Editing a nanobody against a Thermofilaceae nucleotidyl transferase domain

The target is a polymerase nucleotidyl transferase domain-containing protein from Thermofilaceae.

Target sequence: MHSSEKLKDSAEVLRRLSRVVEDPELLEGLCAIIADLVEAFRPLSVVVAGSLARGRFVKGVSDVDLLVVVERVRDEDRFHLRAVGSTDVEITVVGLDELVEAVGRGNQFYRECLDGVEVYGELLPELRRRAGLHS

Starting nanobody, numbered sequentially along the chain: EVQLVESGGGLVQTGDSLRLSCAASGSTGSIPMRAWFRQAPGKQRELVARVLNDGTTNYADFAKVRFTISRDTAKQTVYLQMSSLRPEDTAVYYCAVKGPLGRYWGQGTQVTVSS

Predicted complex (target, then binder):
Amino acid sequence: MHSSEKLKDSAEVLRRLSRVVEDPELLEGLCAIIADLVEAFRPLSVVVAGSLARGRFVKGVSDVDLLVVVERVRDEDRFHLRAVGSTDVEITVVGLDELVEAVGRGNQFYRECLDGVEVYGELLPELRRRAGLHS
Amino acid sequence: EVQLVESGGGLVQTGDSLRLSCAASGSTGSIPMRAWFRQAPGKQRELVARVLNDGTTNYADFAKVRFTISRDTAKQTVYLQMSSLRPEDTAVYYCAVKGPLGRYWGQGTQVTVSS
């Protein structure tokens, strides 16, 4: 990835995350984690899900869910646990076709992720359409 | 309002098997994800395995061959079958489920594997 494109991506992630994250330390930590994920996986999309995306985040209680959508995923890459301070960050990496099929057969974990906030990429509206969801 | 109770831990020898159980009670309607985590002294808590409501499973690398997660939805119970146990598997094992505000955790069950 070209250095100037990396900076533009980071600024856009920060801008989108700031719409749902009020705590400056959490915001900074999540931006760093997402930058690492983009570098490691070259994803099609990164979505913030769970209580943070729904405006029900409670510091000290809630965790953060990140969904990382890739073309294809290796089994060893599917789940990661990180942290920002005392806040756990659960990271799920999933293949694009696998995600759509799973939602179609009633996977509620992924279904709820598709109601999240896309902080990297421009794929979420298409994912929702493929999964048979409408806004 | 989900309560989780783990059981089945204990002291075992290298090479032994153990089956951990986690019974969920309370508001257990639609639970999208159930998981086992573990935490060894001085280390960060790590995923062992998870199962989603449609049966999809994910395993950490160290668990992929030796451990199996399963569930009994009628009993609201998730299991972790551990085999070929090694000293490095010594940890407190925690059951977790996803709820509206995040994860709910059990109290943990100790697994100690001696050489």
């Amino acid at each position: 990835m070209h250095s100037s494109e990396k900076l533009k991506d980071s600024a856009e992630v920060l801008r989108r995350l700031s719409r749902v994250v009020e705590d400056p330390e959490l915001l900074e930590g999540l931006c760093a984690i997402i930058a690492d994920l983009v570098e490691a996986f070259r994803p099609l999309s990164v979505v913030v899900a769970g209580s943070l995306a729904r405006g029900r985040f409670v510091k000290g209680v809630s965790d953060v869910d990140l969904l990382v959508v890739v073309e294809r995923v290796r089994d060893e890459d599917r789940f990661h646990l990180r942290a920002v301070g005392s806040t756990d960050v659960e990271i799920t990496v999933v293949g694009l076709d696998e995600l759509v099929e799973a939602v179609g057969r009633g996977n509620q974990f992924y279904r709820e992720c598709l109601d999240g906030v896309e902080v990297y990429g421009e794929l979420l509206p298409e994912l929702r359409r493929r999964a048979g969801l409408h806004s | 309002e989900v309560q989780l109770v783990e059981s089945g831990g204990g002291l075992v020898q290298t090479g032994d098997s153990l089956r951990l159980s986690c019974a969920a009670s309370g508001s257990t309607g639609s639970i999208p994800m159930r998981a086992w985590f573990r935490q060894a002294p001085g280390k960060q808590r790590e995923l062992v395995a998870r199962v989603l409501n449609d049966g999809t499973t994910n395993y950490a690398d160290f668990a992929k061959v030796r451990f199996t997660i399963s569930r009994d939805t009628a009993k609201q119970t998730v299991y972790l079958q551990m085999s070929s146990l090694r000293p490095e598997d010594t940890a407190v094992y925690y059951c977790a489920v996803k709820g509206p505000l995040g994860r709910y955790w059990g109290q943990g069950t100790q697994v100690t594997v001696s050489s």

All structures and binding effects here are computed predictions that only experiments could confirm.

Step 1 makes the binder edits R50N, G102N and R103W. R50 in CDR2 touches target F79 and T92. In CDR3, G102 grazes target D63, and R103 forms salt bridges with target D63, D88 and E90. How does this set rate?

Result: Very harmful, most likely. The model finds no reliable way to dock the variant. Losing a positive charge beside an acidic patch is a plausible cause, though the edits cannot be separated.

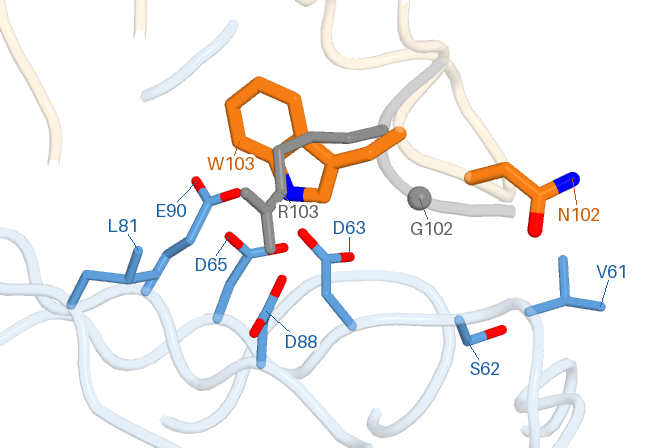
R103W and G102N near target D63, D88 and E90, with the variant laid onto the earlier pose, old side chains gray, new ones orange and target residues blue. Each close-up shows one of several predicted models, with close polar atoms joined by dashes; the text counts only contacts that most of the models share.

Step 2 tries P32R in CDR1, where the proline rests against target Q108 and F109. Does it strengthen the binder's hold?

Result: No, predicted binding gets far weaker. No convincing pose emerges, so there are no contacts to explain why. Arginine may not fit with the neighbors it has here.

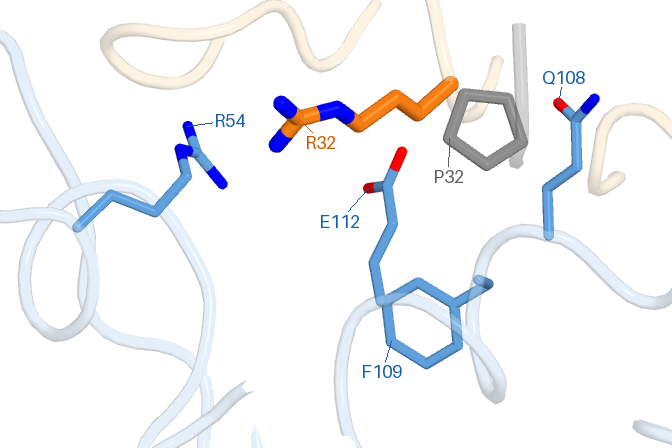
P32R with target R54, Q108, F109 and E112.

Step 3 combines L52V, Y59V and P100V. L52 sits against target F109 and Y110, Y59 has no lasting contact, and the backbone of P100 hydrogen-bonds to target R54. If the working design acquires these edits, which way does binding move?

Result: Sharply downward, most likely, with no dependable pose. Valine may be too short to reach the aromatic rings from position 52, and losing proline may loosen CDR3.

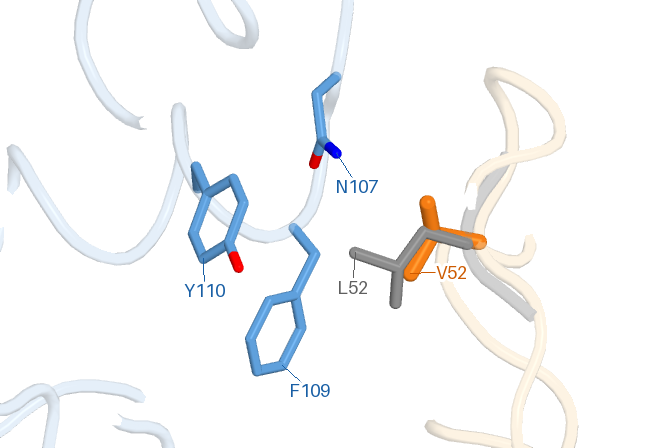
L52V near target N107, F109 and Y110, with the variant laid onto the earlier pose.

Step 4 is N53D in CDR2. The asparagine lies against target Q108 and hydrogen-bonds to the backbone of target G106 and Q108. Does the edit hurt?

Result: Yes, it hurts predicted binding. D53 bonds to the backbone of target Q108 and F109, while binder P100 loses its bond to target R54. Aspartate cannot donate a hydrogen bond as asparagine does, and the rearrangement seems costly in this setting.

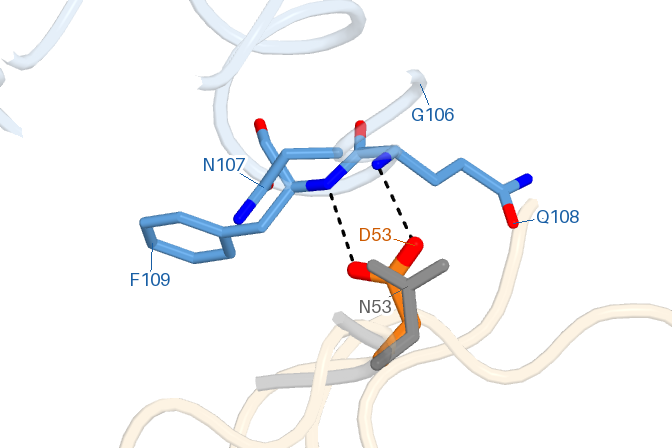
N53D with target G106, N107, Q108 and F109.

Step 5 is G102R, replacing the CDR3 glycine that brushes target D63. Does it hurt or help?

Result: It hurts a great deal, by prediction. R102 leans on target V61 without forming a salt bridge, and binder L52 loses touch with target Y110. The present loop may accommodate a long side chain poorly.

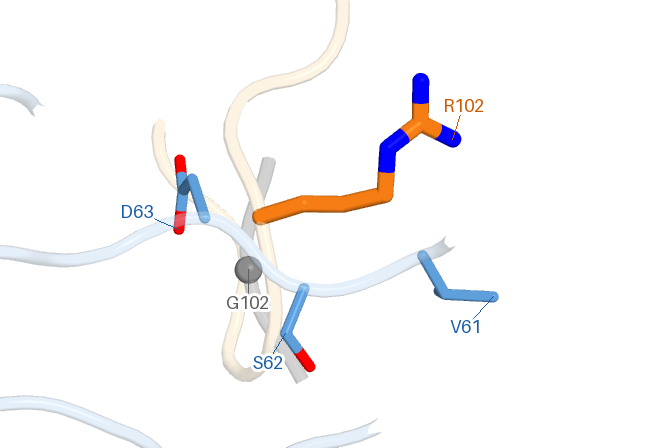
G102R with target V61, S62 and D63.

Step 6 tries G102Y at the same glycine beside target D63. Does it push affinity up or down?

Result: Down, in the model, though less steeply than arginine. Y102 settles against target V61 and S62, and the backbone of binder L101 gains a hydrogen bond to target S51. These added contacts do not explain the drop.

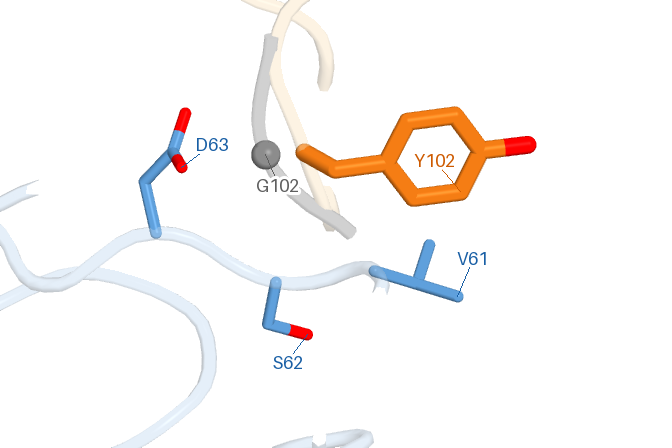
G102Y with target V61, S62 and D63.

Step 7 brings together P32R, M33Y and L101D. P32 rests on target Q108 and F109, M33 grazes target E90 and F109, and the backbone of L101 bonds to target S62. How does this combination rate?

Result: Beneficial, most likely, and it becomes the working design. R32 hydrogen-bonds to target Q108, lies against F109 and forms a salt bridge with E112. Y33 bonds to target E90 and packs against F109, while D101 touches target S51 and pairs with R54. Matching charges plausibly outweigh the hydrogen bonds lost from binder S30 and N53. Since P32R alone did badly, its effect evidently depends on its companions.

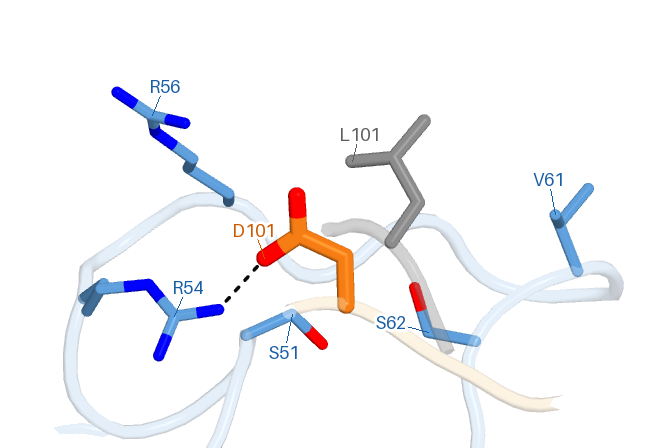
L101D with target S51, R54, R56, V61 and S62.

Step 8 tries R50F, K98W and R103Y. R50 bonds to target T92, K98 forms salt bridges with target D63, D65 and E90, and R103 does so with D63, D88 and E90. Do these aromatics strengthen the hold?

Result: No, binding is predicted to be far weaker, and the model cannot place the binder with confidence. Bulky neutral rings probably leave the target's clustered carboxylates without partners.

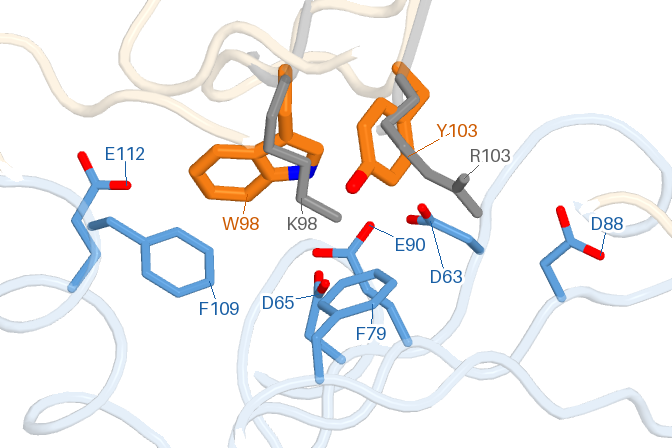
R103Y and K98W near target D63, D65, D88 and E90, with the variant laid onto the earlier pose.

Step 9 combines N53D, T56S and G102R. N53 now simply rests on target Q108, T56 brushes target R105 and N107, and G102 brushes target D63. Where would binding go?

Result: Upward, most likely, and all three edits carry forward. D53 bonds to the backbone of target Q108 and F109, S56 skims N107, and R102 lies against V61. Binder K64, in the framework, gains a salt bridge with target D75. N53D and G102R each hurt earlier with much the same local contacts, so the changed background or the combination probably matters.

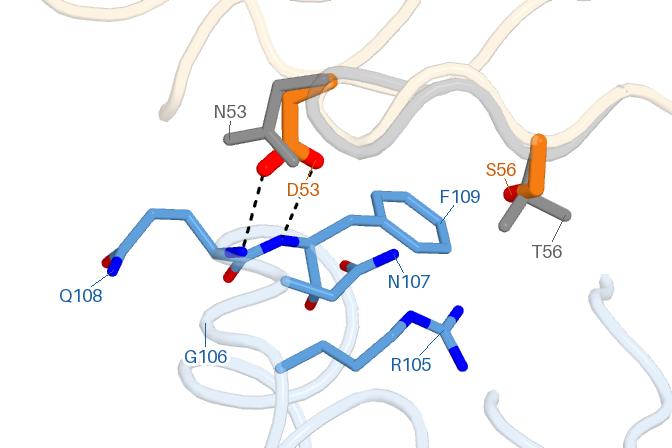
N53D and T56S with target R105, N107, Q108 and F109.

Step 10 is L52F, at the CDR2 leucine lying against target F109 and Y110. Does it hurt?

Result: No, it is predicted to help, and it joins the working design. F52 keeps the same partners, and its broad ring probably fits their aromatic surface better. Binder R50 also gains a salt bridge with target E90, although D53 loses its bond to the backbone of target F109.

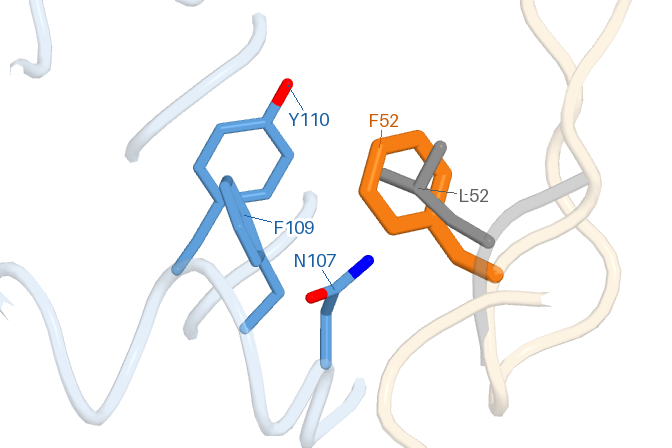
L52F with target N107, F109 and Y110.

Step 11 makes D53E, D101N and R103M. D53 bonds to the backbone of target Q108, D101 pairs with target R54, and R103 pairs with target D63, D88 and E90. Do the edits hurt or help?

Result: Neither, in the prediction, so the working design stays. E53 has no stable partner, but N101 hydrogen-bonds to target R54 and the backbone of D63. M103 packs against target F79 and E90 and bonds to D63 and E90 through its backbone. These contacts may compensate for the lost salt bridges.

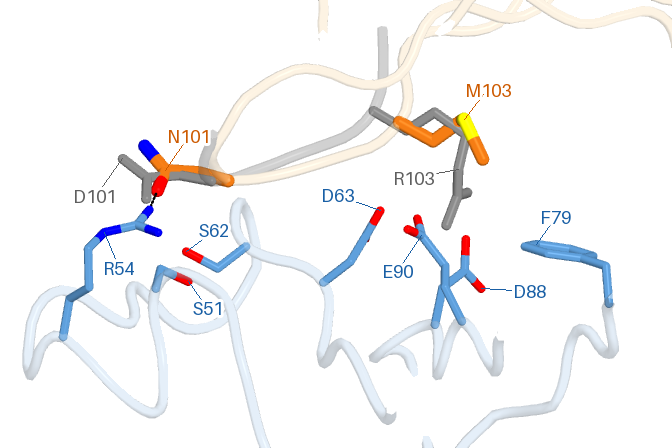
D101N and R103M with target R54, D63, F79 and E90.

Step 12 is D53N, a reversion at the aspartate that bonds to the backbone of target Q108. Does affinity go up or down?

Result: Neither direction, the model suggests, and D53 stays. N53 bonds to the backbone of target G106 and Q108. Either small polar residue seems to serve now, so charge here is unlikely to explain the gain in step 9.

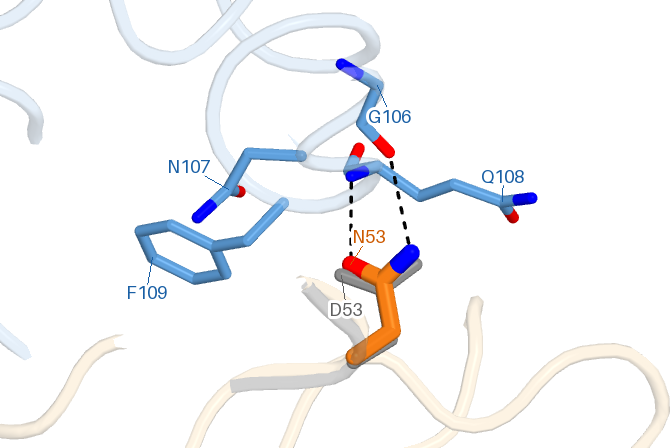
D53N with target G106, N107, Q108 and F109.

Step 13 changes CDR3 with K98H, D101T and R102V. K98 pairs with target D63, D65 and E90, D101 pairs with target R54, and R102 only skims target V61 and D63. How does this set rate?

Result: Very harmful, most likely. The binder shifts, and its R32 leaves target Q108 and E112. H98 hydrogen-bonds to target D63, T101 grazes E112, and V102 has no lasting contact. Losing the salt bridges from both 98 and 101 may unseat the loop.

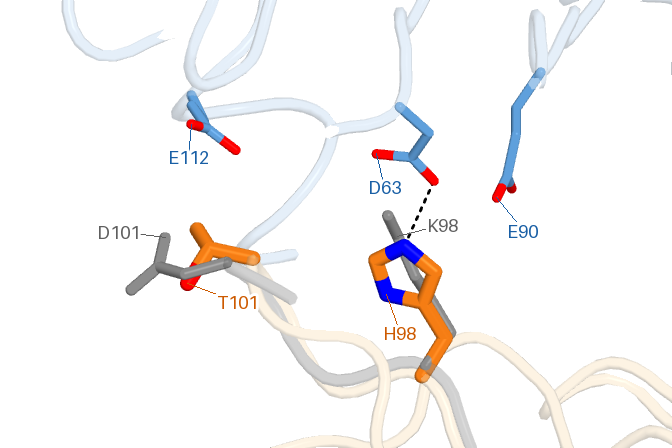
D101T and K98H near target D63, E90 and E112, with the old binder laid onto the new pose.

Step 14 tries F52V, K98R and R102T. F52 lies against target F109 and Y110, K98 pairs with target D63, D65 and E90, and R102 skims target V61 and D63. Does the hold strengthen?

Result: No, predicted binding gets much weaker. R98 keeps the salt bridges and T102 bonds to the backbone of target V61, but V52 loses the aromatic contact and binder R32 leaves target Q108 and E112. As in step 3, the short valine is a suspect.

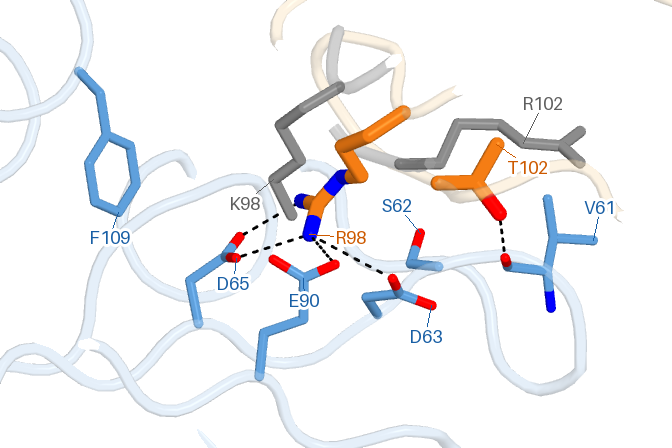
K98R and R102T with target V61, D63, D65 and E90.

Step 15 is D54Q in CDR2. The aspartate forms a salt bridge with target R105 and a hydrogen bond with N107. Which way would binding move?

Result: Probably nowhere, and the edit is not kept. Q54 rests against target G106 and N107, and binder F52 gains contact with N107. The salt bridge appears replaceable, perhaps because the new packing makes up for it.

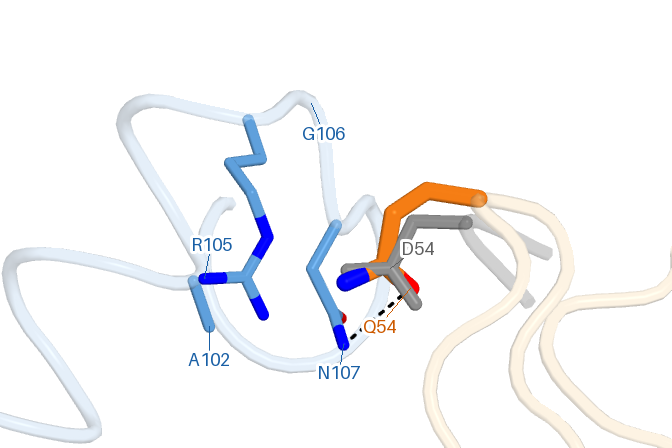
D54Q with target R105, G106 and N107.

Step 16 combines D54N, D101T and R103K. D54 engages target R105 and N107, D101 engages target S51 and R54, and R103 pairs with target D63, D88 and E90. Do these edits hurt?

Result: Yes, predicted binding suffers badly. K103 keeps the salt bridges, but N54 loses contact and the pose shifts. T101 bonds to target E112, which binder R32 abandons. Threonine may favor a poorer docking arrangement, though it does not act alone here.

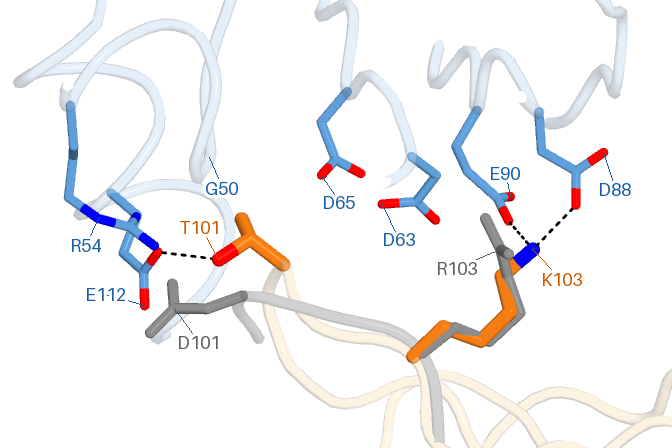
D101T and R103K near target R54, D63, D88, E90 and E112, with the old binder laid onto the new pose.

Step 17 makes R50I, F52I and D101T. R50 touches target F79, E90 and T92, F52 lies against target F109 and Y110, and D101 pairs with target R54. Do the edits hurt or help?

Result: They are predicted to hurt severely. The binder shifts, with I50 and I52 against target F79 and T101 against E112. Every variant containing D101T has changed pose, which casts suspicion on it, although the lost contacts at 50 and 52 could matter too.

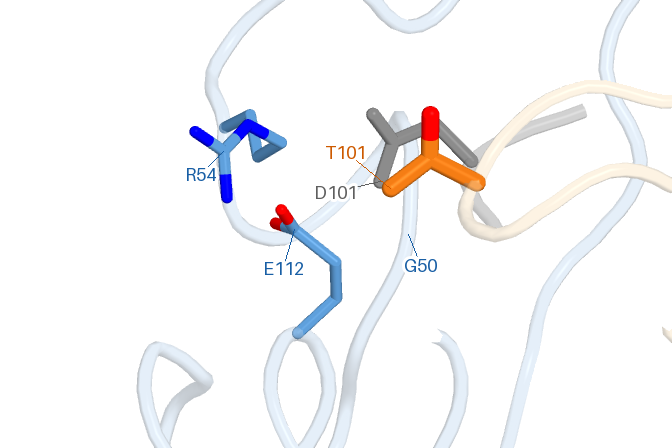
D101T near target G50, R54 and E112, with the old binder laid onto the new pose.

Step 18 tries Y33H, D53G and Y59I. Y33 bonds to target E90 and packs against F109, D53 bonds to the backbone of target Q108, and Y59 grazes target D75. Does affinity go up or down?

Result: Down, by prediction. H33 keeps target F109 but loses E90, and neither G53 nor I59 makes steady contact. Binder R50 and R103 also lose their salt bridges to target E90 and D88, respectively. Tyrosine's longer reach may help organize this polar network.

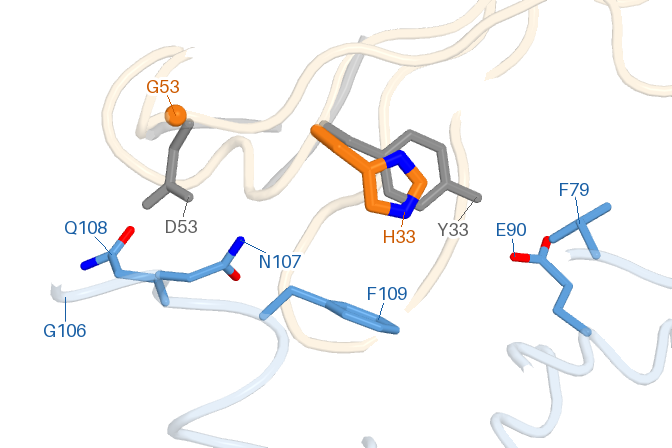
Y33H and D53G with target E90, Q108 and F109.

The best design overall comes from step 10 and carries P32R, M33Y, L52F, N53D, T56S, L101D and G102R. It is predicted to bind far better than the start, with a confidently modelled interface.

Final sequence: EVQLVESGGGLVQTGDSLRLSCAASGSTGSIRYRAWFRQAPGKQRELVARVFDDGSTNYADFAKVRFTISRDTAKQTVYLQMSSLRPEDTAVYYCAVKGPDRRYWGQGTQVTVSS

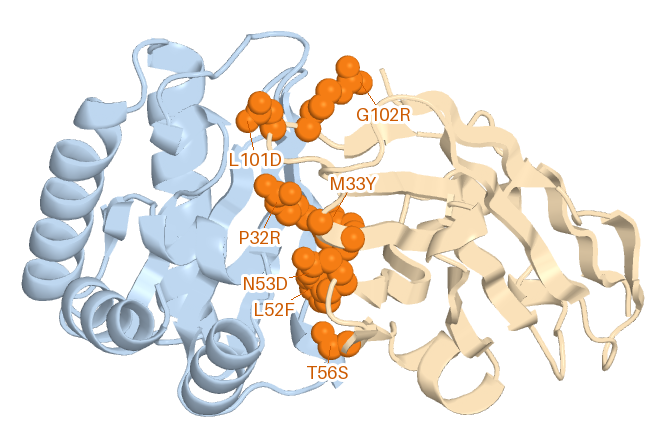
The final complex, with the target pale blue, the binder pale orange and side chains that differ from the start as orange spheres.

The predictions favor positive charge facing the target's acidic patch of D63, D65, D88 and E90, supplied by binder R50, K98 and R103, although methionine at 103 is tolerated in one combination. They favor aromatic packing on target F109 and Y110, through binder Y33 and especially F52, the only edit that improves the design by itself. Binder R32 and D101, introduced together with Y33, match the opposite charges of target E112 and R54. Framework F37 and L47 cover target F79, and binder K64 pairs with target D75.

There is more freedom at binder 53, which takes aspartate or asparagine in the later design, and at 54, which takes aspartate or glutamine. The predictions discourage aromatics in place of the basic residues, valine or isoleucine at 52, and threonine at 101, though all of these appear only alongside other edits. Arginine at 32 or 102 is favored only in the right company, so an edit that fares badly alone can still deserve another try.